Target, a bacterial ATPase AAA-type core domain-containing protein (possibly a single domain of it): METQIKDSLITLLDAIKASNGTVVVDEMEKLDKFLDEGRTTLHPQLVHFLEKRSYAKAVMFLGGESDIPVGICGGRAGRPAGN

Starting binder, a 126-residue nanobody: QVQLVESGGGLVQPGGSLRLSCVASGFTLESDPLLFIGWFRQAPGKEREGLSRIVNFLGGTTSYSDSVKGRFTISRDNAKNTVYLQMNSLKPEDTAVYYCARSLSARFRAEKYDYWGQGTQVTVSS

Predicted complex (target, then binder):
């Protein structure tokens, strides 16, 4: 499940850079499904990042440290209206 | 308070067209780029079925279920705070109560939608 989540997050972040709204929504749906299915088995910190749509932080968590620049707001740009 | 109000239902013959409207109040459609507005329908004795949805992300992204793809079109008019469902080539099987609903989830399932309109009846009959 974590490998599928990481692949989906990378695809999503690349789609944001490419302004591909269809792929972004498709990957968000997959990630929300993984969250629903894995809520009790995934690491609580990963669950938190997925619930808050903090996708850049989720990638950093799954891959250890990455070169995601400070102030990149992929997760914040994807922040849901209802928190 | 958040409200959604559907209109535009009615009786139409097979092959006909209708345009449904969903007027939002208590929030603006543009205020959250990740807010989903969806159209669902429920025929007698059946579960609510997701038909189409729109999200403001990247200038508006739409999706459709296979049962309505090519026949139905979702659109949005932000100035009127309204979402539309244009329904063409209507069939008797499209007879149902049509609902619009709002969600923060990207999952297109009725249980993920937290605000619902009252519904508008669409009847397709000879």
């Amino acid at each position: 499940m974590e490998t599928q989540i990481k692949d989906s997050l990378i695809t999503l972040l690349d789609a944001i850079k490419a302004s591909n709204g269809t792929v972004v929504v498709d990957e968000m749906e997959k990630l929300d499904k993984f969250l629903d299915e894995g809520r009790t088995t995934l690491h609580p910190q990963l669950v938190h990042f997925l619930e808050k749509r903090s996708y850049a932080k989720a990638v950093m968590f799954l891959g250890g440290e990455s070169d995601i620049p400070v102030g990149i707001c992929g997760g914040r740009a994807g922040r849901p209206a209802g928190n | 308070q958040v409200q959604l109000v559907e209109s535009g239902g009615g009786l139409v013959q097979p092959g006909g067209s209708l345009r449904l409207s969903c007027v939002a109040s208590g929030f603006t459609l543009e205020s959250d780029p990740l807010l989903f507005i969806g159209w669902f329908r429920q025929a007698p004795g059946k579960e609510r079925e997701g038909l189409s949805r729109i999200v403001n992300f990247l200038g508006g992204t739409t999706s459709y279920s296979d049962s309505v793809k090519g026949r139905f079109t979702i659109s949005r008019d932000n100035a009127k705070n309204t979402v539309y469902l244009q329904m063409n080539s209507l069939k008797p099987e499209d007879t149902a109560v049509y609902y619009c609903a709002r969600s923060l989830s990207a999952r297109f399932r009725a249980e993920k939608y937290d605000y619902w309109g009252q519904g508008t009846q669409v009847t397709v009959s000879s």

The site comprised a largely nonpolar helical patch on the target (Gly21, Val24, Val25, Met28), a charged helical stretch (Glu29, Asp32, Lys33, Asp36) and loop residues Ser19, Asn20 and Arg53. Binder Phe36 in CDR1 and Phe57, Leu58 and Thr61 in CDR2 covered the nonpolar end. At the charged end, binder Arg53 in CDR2 formed a salt bridge with target Glu29, while Arg107 and Lys112 in CDR3 paired with target Asp36. Backbone hydrogen bonds joined binder Leu104 and Ala106 to target Arg53 and Asp32, respectively.

All structures and binding effects described here were computed, not measured. Numbering is sequential along each chain and follows no antibody scheme. Each candidate was made from, and compared with, the best design so far, termed the working design.

## Candidate 1: F57M

The predicted outcome of F57M for target engagement was essentially no change, and Phe57 was retained. In CDR2, the phenylalanine ring lay against target Gly21 and Val24, whereas methionine reached only Val24. A flexible nonpolar side chain was apparently an adequate stand-in for the ring.

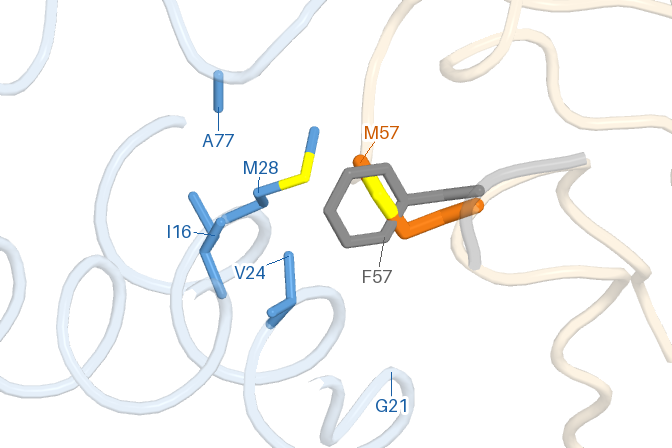
F57M near target Gly21, Val24 and Met28, with the old side chain in gray, the new one in orange and target residues in blue. Dashes in these pictures mark polar contacts in a single prediction; the text follows the consensus of the predictions, so the two can differ.

## Candidate 2: R107S

With R107S, predicted binding deteriorated. Arg107 in CDR3 had rested against target Asp32 and Lys33 and formed a salt bridge with Asp36, but the serine variant could not be placed reliably on the target. Serine removed both the charge and the long aliphatic stem, so this candidate alone could not show which mattered.

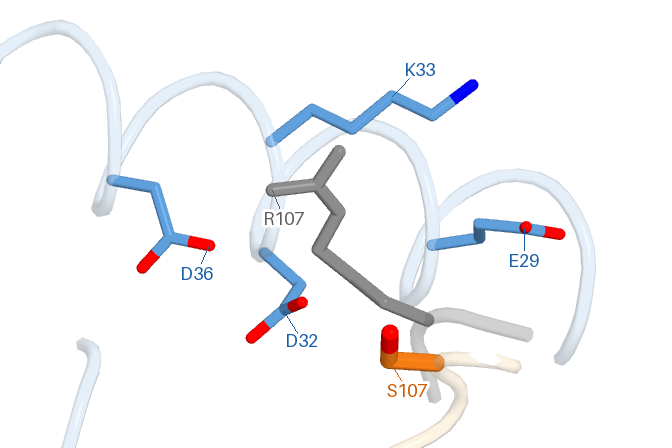
R107S beside target Glu29, Asp32, Lys33 and Asp36.

## Candidate 3: F108N

The F108N variant was expected to bind less tightly than the working design. Phe108 in CDR3 had only grazed target Glu29, yet asparagine left the complex without a well-defined arrangement. So light a contact did not explain the loss; the ring may instead have supported the shape of CDR3.

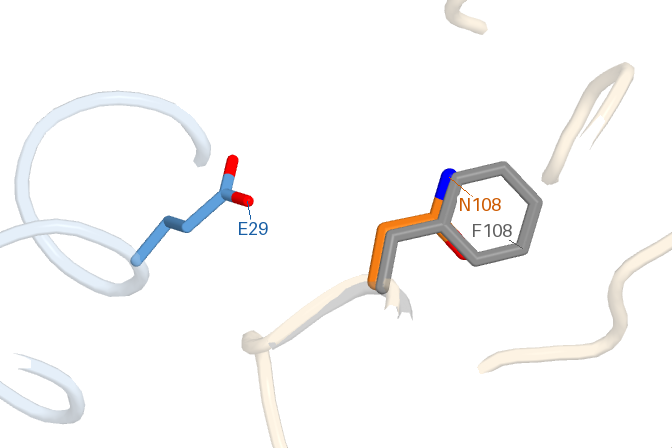
F108N beside target Glu29.

## Candidate 4: L58F

Mutant L58F showed enhanced binding in the model and became the working design. Leu58 in CDR2 had contacted target Ser19, Asn20 and Gly21. Phenylalanine kept these contacts and extended to Ile16 and Val24, while the neighboring binder Phe57 gained target Val25 and Met28. The larger ring probably filled the nonpolar end of the site more completely and helped seat CDR2 against the helix.

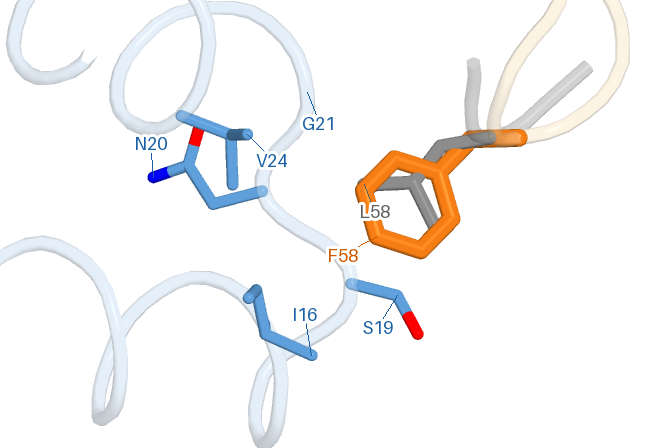
L58F among target Ile16, Ser19, Asn20, Gly21 and Val24.

## Candidate 5: T61Y

The computed outcome of T61Y was a loss of binding strength. Thr61 in CDR2 sat against target Gly21 and Val25, and tyrosine added Thr22 to these. The wider contact did not account for the result, although a bulky ring may have been awkward to accommodate so close to the helix.

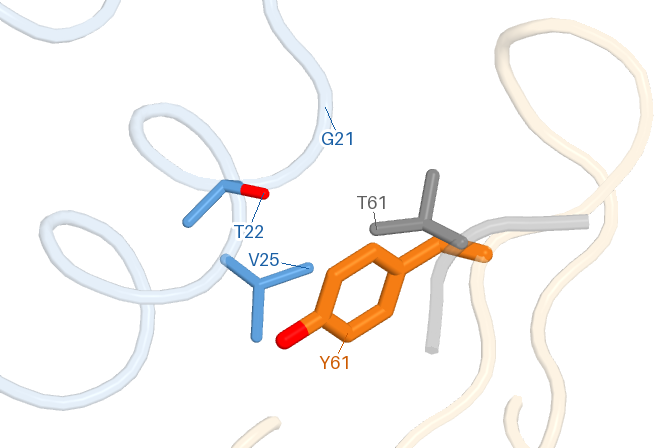
T61Y beside target Gly21, Thr22 and Val25.

## Candidate 6: L34A

With L34A, predicted binding held steady, and the working design kept Leu34. This CDR1 leucine had leaned on target Met28, whereas alanine lost that contact and merely brushed target Arg53. The leucine therefore seemed to contribute little, perhaps because other binder residues also covered Met28.

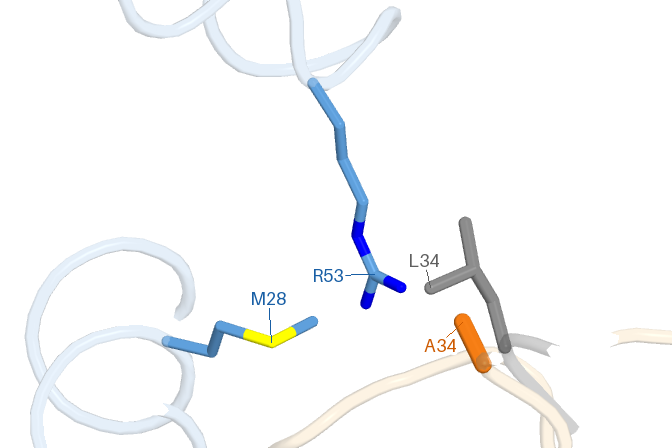
L34A near target Met28 and Arg53.

## Candidate 7: R53W

The R53W variant was predicted to bind far less tightly than the working design. Binder Arg53 had formed the salt bridge from CDR2 to target Glu29, and with tryptophan no dependable binding geometry emerged. Loss of the charge pair, the bulk of a rigid indole, or both could have been responsible.

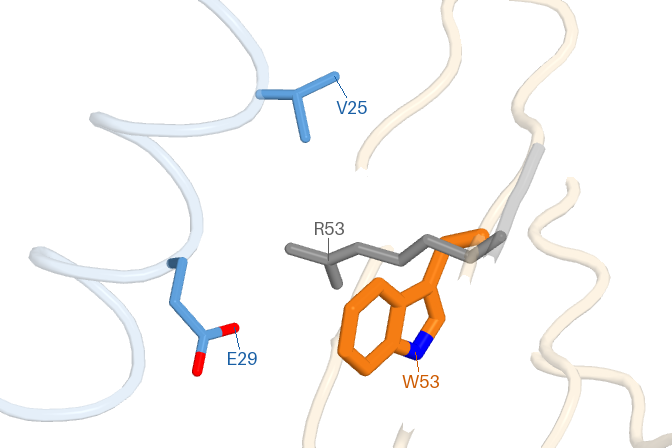
R53W in the binder, beside target Val25 and Glu29.

## Candidate 8: S105T/F108Y

Mutant S105T/F108Y showed greatly diminished binding in the model. In CDR3, Ser105 had made only glancing contact with target Asp32 and Arg53, as had Phe108 with Glu29. The variant's position on the target was uncertain. An added methyl and hydroxyl are small changes, which suggested that this part of the loop had little room to spare, but their effects could not be separated.

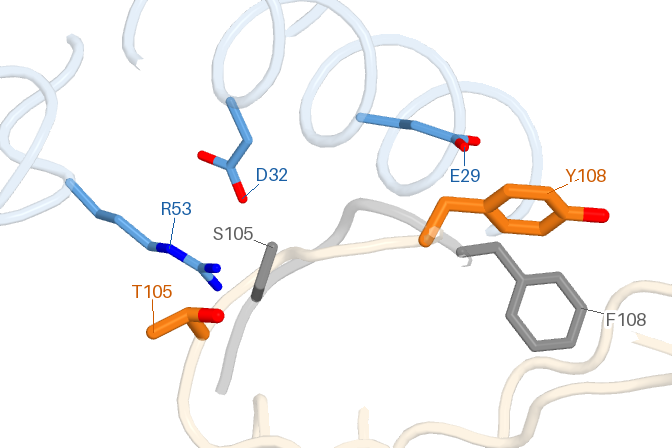
S105T/F108Y laid onto the earlier design's pose, with target Glu29, Asp32 and Arg53.

## Candidate 9: R107I

The predicted outcome of R107I was an improvement, and the substitution was carried forward. Isoleucine preserved the packing against target Asp32 and Lys33 but gave up the salt bridge to Asp36. Elsewhere, binder Phe58 lost contact with target Val24. Taken with R107S, this suggested that position 107 needed nonpolar bulk more than charge. Even charged target residues offer methylene groups on which a hydrophobic side chain can rest.

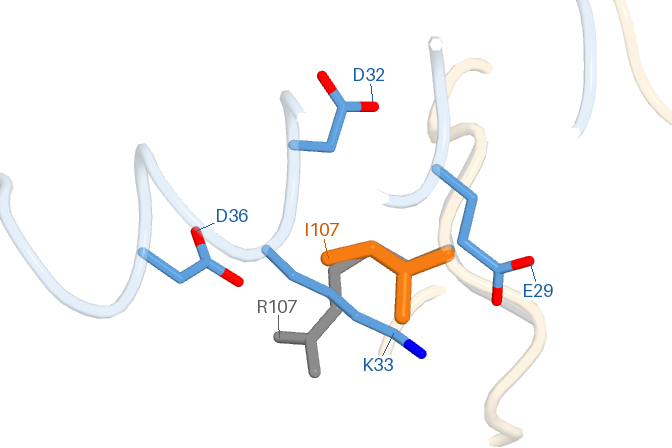
R107I with target Glu29, Asp32, Lys33 and Asp36, the old binder laid onto the new pose.

## Candidate 10: T62R/F108V

With T62R/F108V, computed binding deteriorated sharply. Position 62 in CDR2 made no persistent target contact as either residue. Binder Phe108 by now formed a backbone hydrogen bond to target Glu29, which valine scarcely reached, and binder Phe36 also lost its contact with target Val25. A β-branched residue may have distorted CDR3, although a contribution from Arg62 could not be excluded.

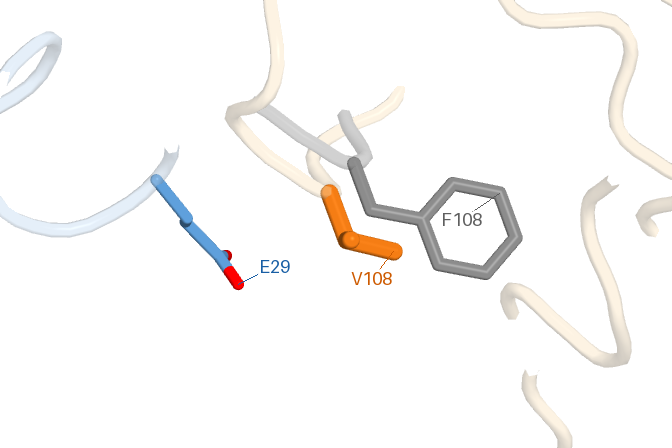
F108V beside target Glu29.

## Candidate 11: T61F

The T61F variant was expected to bind more weakly than the working design. Like tyrosine, phenylalanine added target Thr22 to the contacts with Gly21 and Val25. Binder Phe58 regained target Val24, but binder Phe36 parted from Val25 and Phe108 lost its backbone hydrogen bond to Glu29. Both aromatic substitutions thus fared poorly, pointing to ring size more than to the tyrosine hydroxyl.

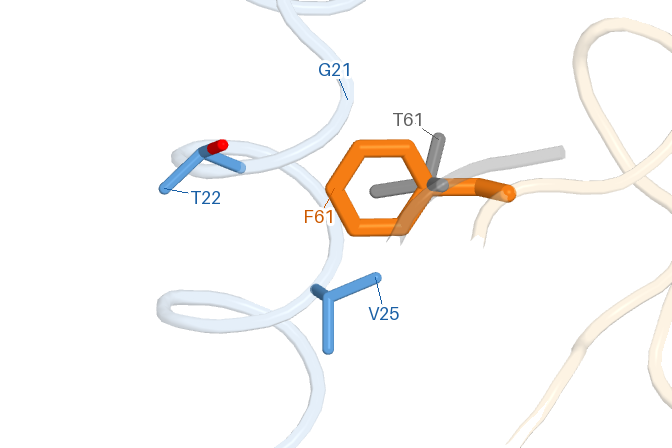
T61F beside target Gly21, Thr22 and Val25.

## Candidate 12: F57L/T62I

Mutant F57L/T62I showed preserved binding in the model, and the working design was unchanged. Binder Phe57 had spanned target Gly21, Val24, Val25 and Met28, of which leucine kept only Val24. Binder Ile62 came marginally within reach of target Thr22, whereas threonine had no lasting contact. As with F57M, nonpolar contact with Val24 appeared sufficient, unless Ile62 offset a loss.

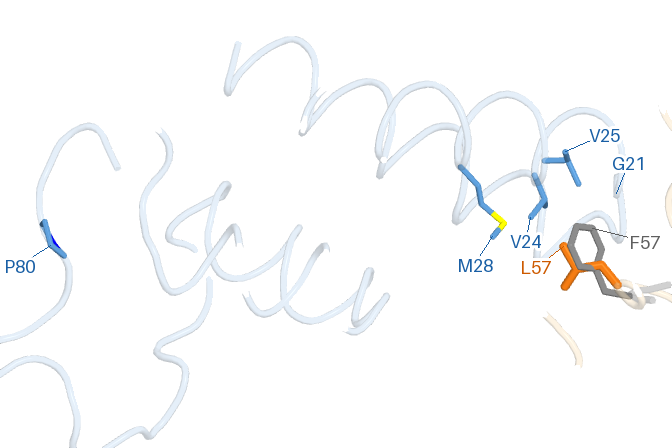
F57L near target Gly21, Val24, Val25 and Met28.

## Candidate 13: R53W/I107A

The predicted outcome of R53W/I107A was a large loss. The substitutions removed the binder arginine that paired with target Glu29 and shortened the side chain lying on Asp32 and Lys33, and no reliable complex was obtained. R53W alone had been severely damaging, so little could be inferred about Ala107.

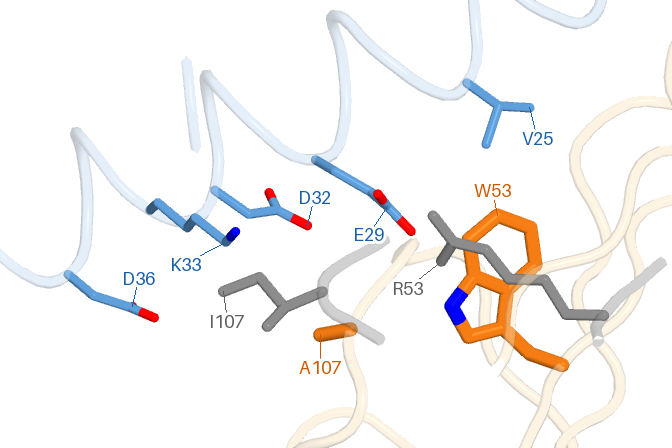
R53W/I107A with target Val25, Glu29, Asp32, Lys33 and Asp36.

## Candidate 14: F108K

With F108K, modelled binding deteriorated. Lysine kept the backbone hydrogen bond to target Glu29 and also packed against that residue, so the contacts offered no explanation. No salt bridge appeared despite the opposite charges. Every candidate that replaced Phe108 had fared worse, consistent with a structural role for its ring in CDR3.

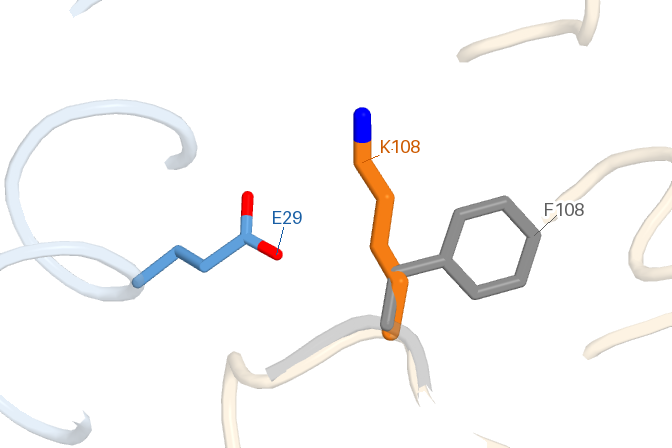
F108K beside target Glu29.

## Candidate 15: S105R

The S105R variant was predicted to bind less tightly than the working design. Where serine had only skimmed target Asp32 and Arg53, arginine formed salt bridges with Asp32 and Asp36 but also approached the positive charge of target Arg39. That repulsion, with the cost of confining and desolvating a long charged side chain, may have outweighed the new pairings.

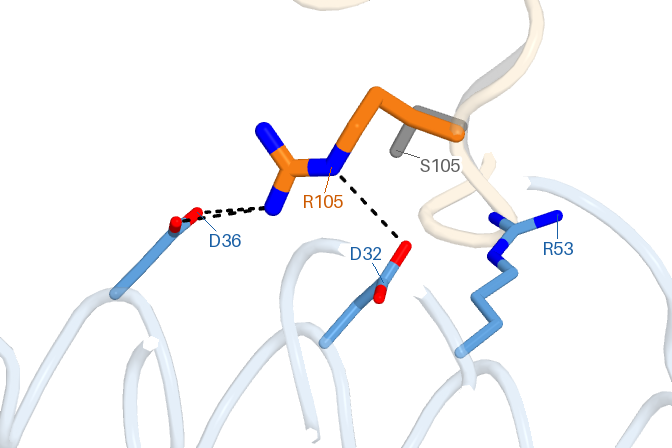
S105R near target Asp32, Asp36 and Arg53.

## Candidate 16: L34F/S105N

Mutant L34F/S105N showed enhanced binding in the model, and both substitutions entered the working design. In CDR1, Phe34 kept leucine's contact with target Met28 and added target Arg53, whose flat guanidinium group can suit an aromatic partner. Binder Asn105, like serine, only lightly touched target Asp32 and Arg53. The visible change therefore lay at position 34, but neither substitution was tested alone and the gain belonged to the pair.

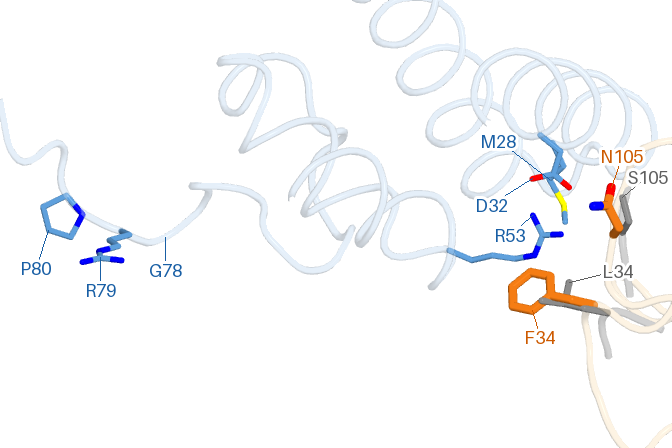
L34F/S105N with target Met28, Asp32, Arg53 and Gly78 to Pro80.

## Candidate 17: F34Y/K112E

The computed outcome of F34Y/K112E for target engagement was a loss. Tyrosine lay against target Met28 and Arg53 as phenylalanine had. In CDR3, the salt bridge from Lys112 to target Asp36 gave way to closely placed negative charges. The charge reversal was a plausible cause, although it was not isolated from the added hydroxyl at position 34.

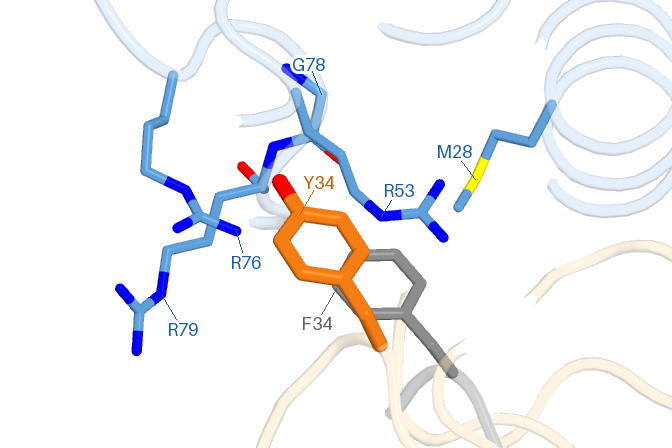
F34Y near target Met28, Arg53, Arg76, Gly78 and Arg79.

## Candidate 18: F58Y

With F58Y, predicted binding held steady, and Phe58 was retained. Phenylalanine had covered target Ile16, Ser19, Asn20 and Gly21. Tyrosine hydrogen-bonded to the Ile16 backbone and lay against Ser19, Gly21 and Pro80, while binder Phe34 gained target Arg79. The new hydrogen bond may simply have repaid the cost of taking the hydroxyl out of water.

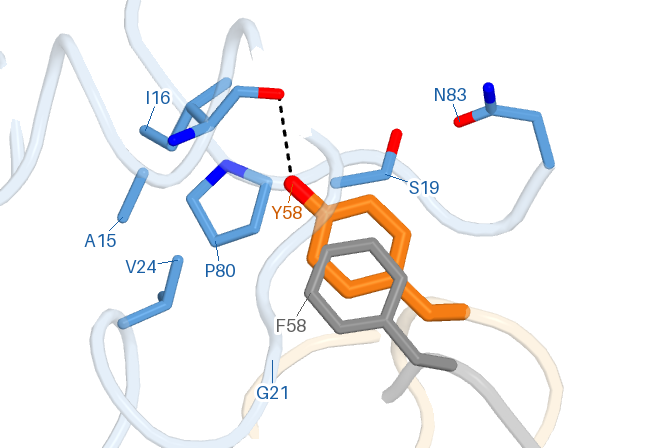
F58Y among target Ile16, Ser19, Gly21 and Pro80.

## Candidate 19: F57L/F58G

The F57L/F58G variant was expected to bind less tightly than the working design. Binder Leu57 again kept only target Val24, Gly58 gave up the contacts with Ile16 and Ser19 to Gly21, and the binder shifted on the target. Because F57L had been tolerated in another pairing, removal of the ring at position 58 was the likelier cause, though shrinking adjacent side chains could have compounded the effect.

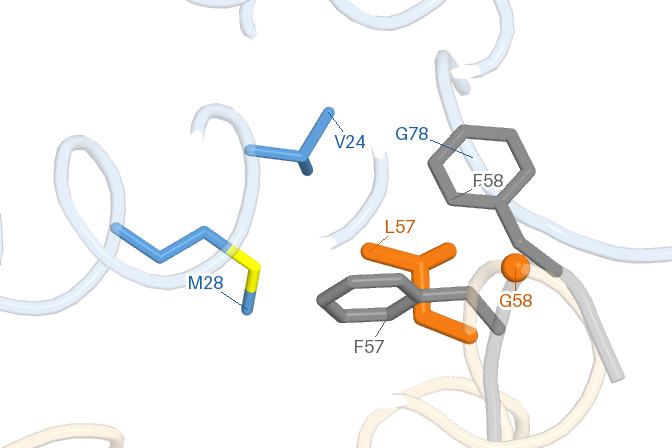
F57L/F58G with target Val24, Met28 and Gly78, the old binder laid onto the new pose.

## Final design and site preferences

The best design overall carried L34F/L58F/S105N/R107I and was predicted to bind far better than the starting binder.

Final sequence: QVQLVESGGGLVQPGGSLRLSCVASGFTLESDPFLFIGWFRQAPGKEREGLSRIVNFFGGTTSYSDSVKGRFTISRDNAKNTVYLQMNSLKPEDTAVYYCARSLNAIFRAEKYDYWGQGTQVTVSS

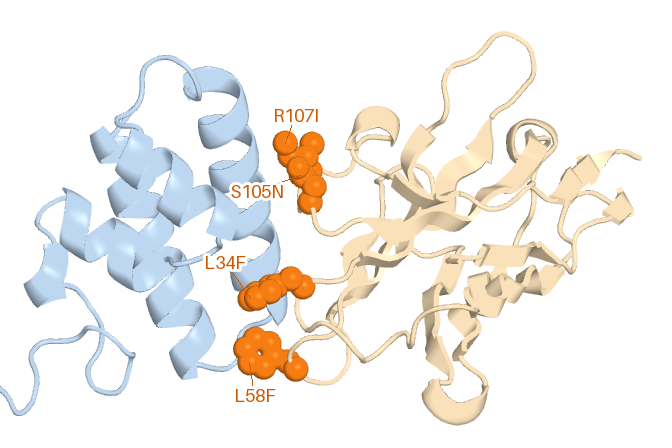
The final complex, with the target in pale blue, the binder in pale orange and side chains that differ from the start as orange spheres.

The final interface was modelled with confidence. At its nonpolar end, the predictions favored an aromatic residue at binder position 58, either phenylalanine or tyrosine, against target Ile16 and the adjoining loop. They also favored Phe34 across target Met28 and Arg53, at least together with Asn105. Binder Phe36, which was never varied, covered target Val25 and Met28. Position 57 accepted other nonpolar side chains that reached target Val24, whereas position 61 did better with a small threonine than with either aromatic residue.

At the charged end, the predictions favored keeping binder Arg53 opposite target Glu29 and, less certainly, Lys112 opposite Asp36, alongside the backbone hydrogen bonds of binder Leu104, Ala106 and Phe108. Isoleucine was preferred at position 107 and phenylalanine at 108. Binder Arg109 lay near the like charge of target Lys33, an untested and possibly unfavorable pairing. The changes to avoid, by these predictions, were tryptophan at 53, shrinking 57 and 58 together, aromatic bulk at 61, arginine at 105, serine at 107, replacement of Phe108 and, probably, an acidic residue at 112.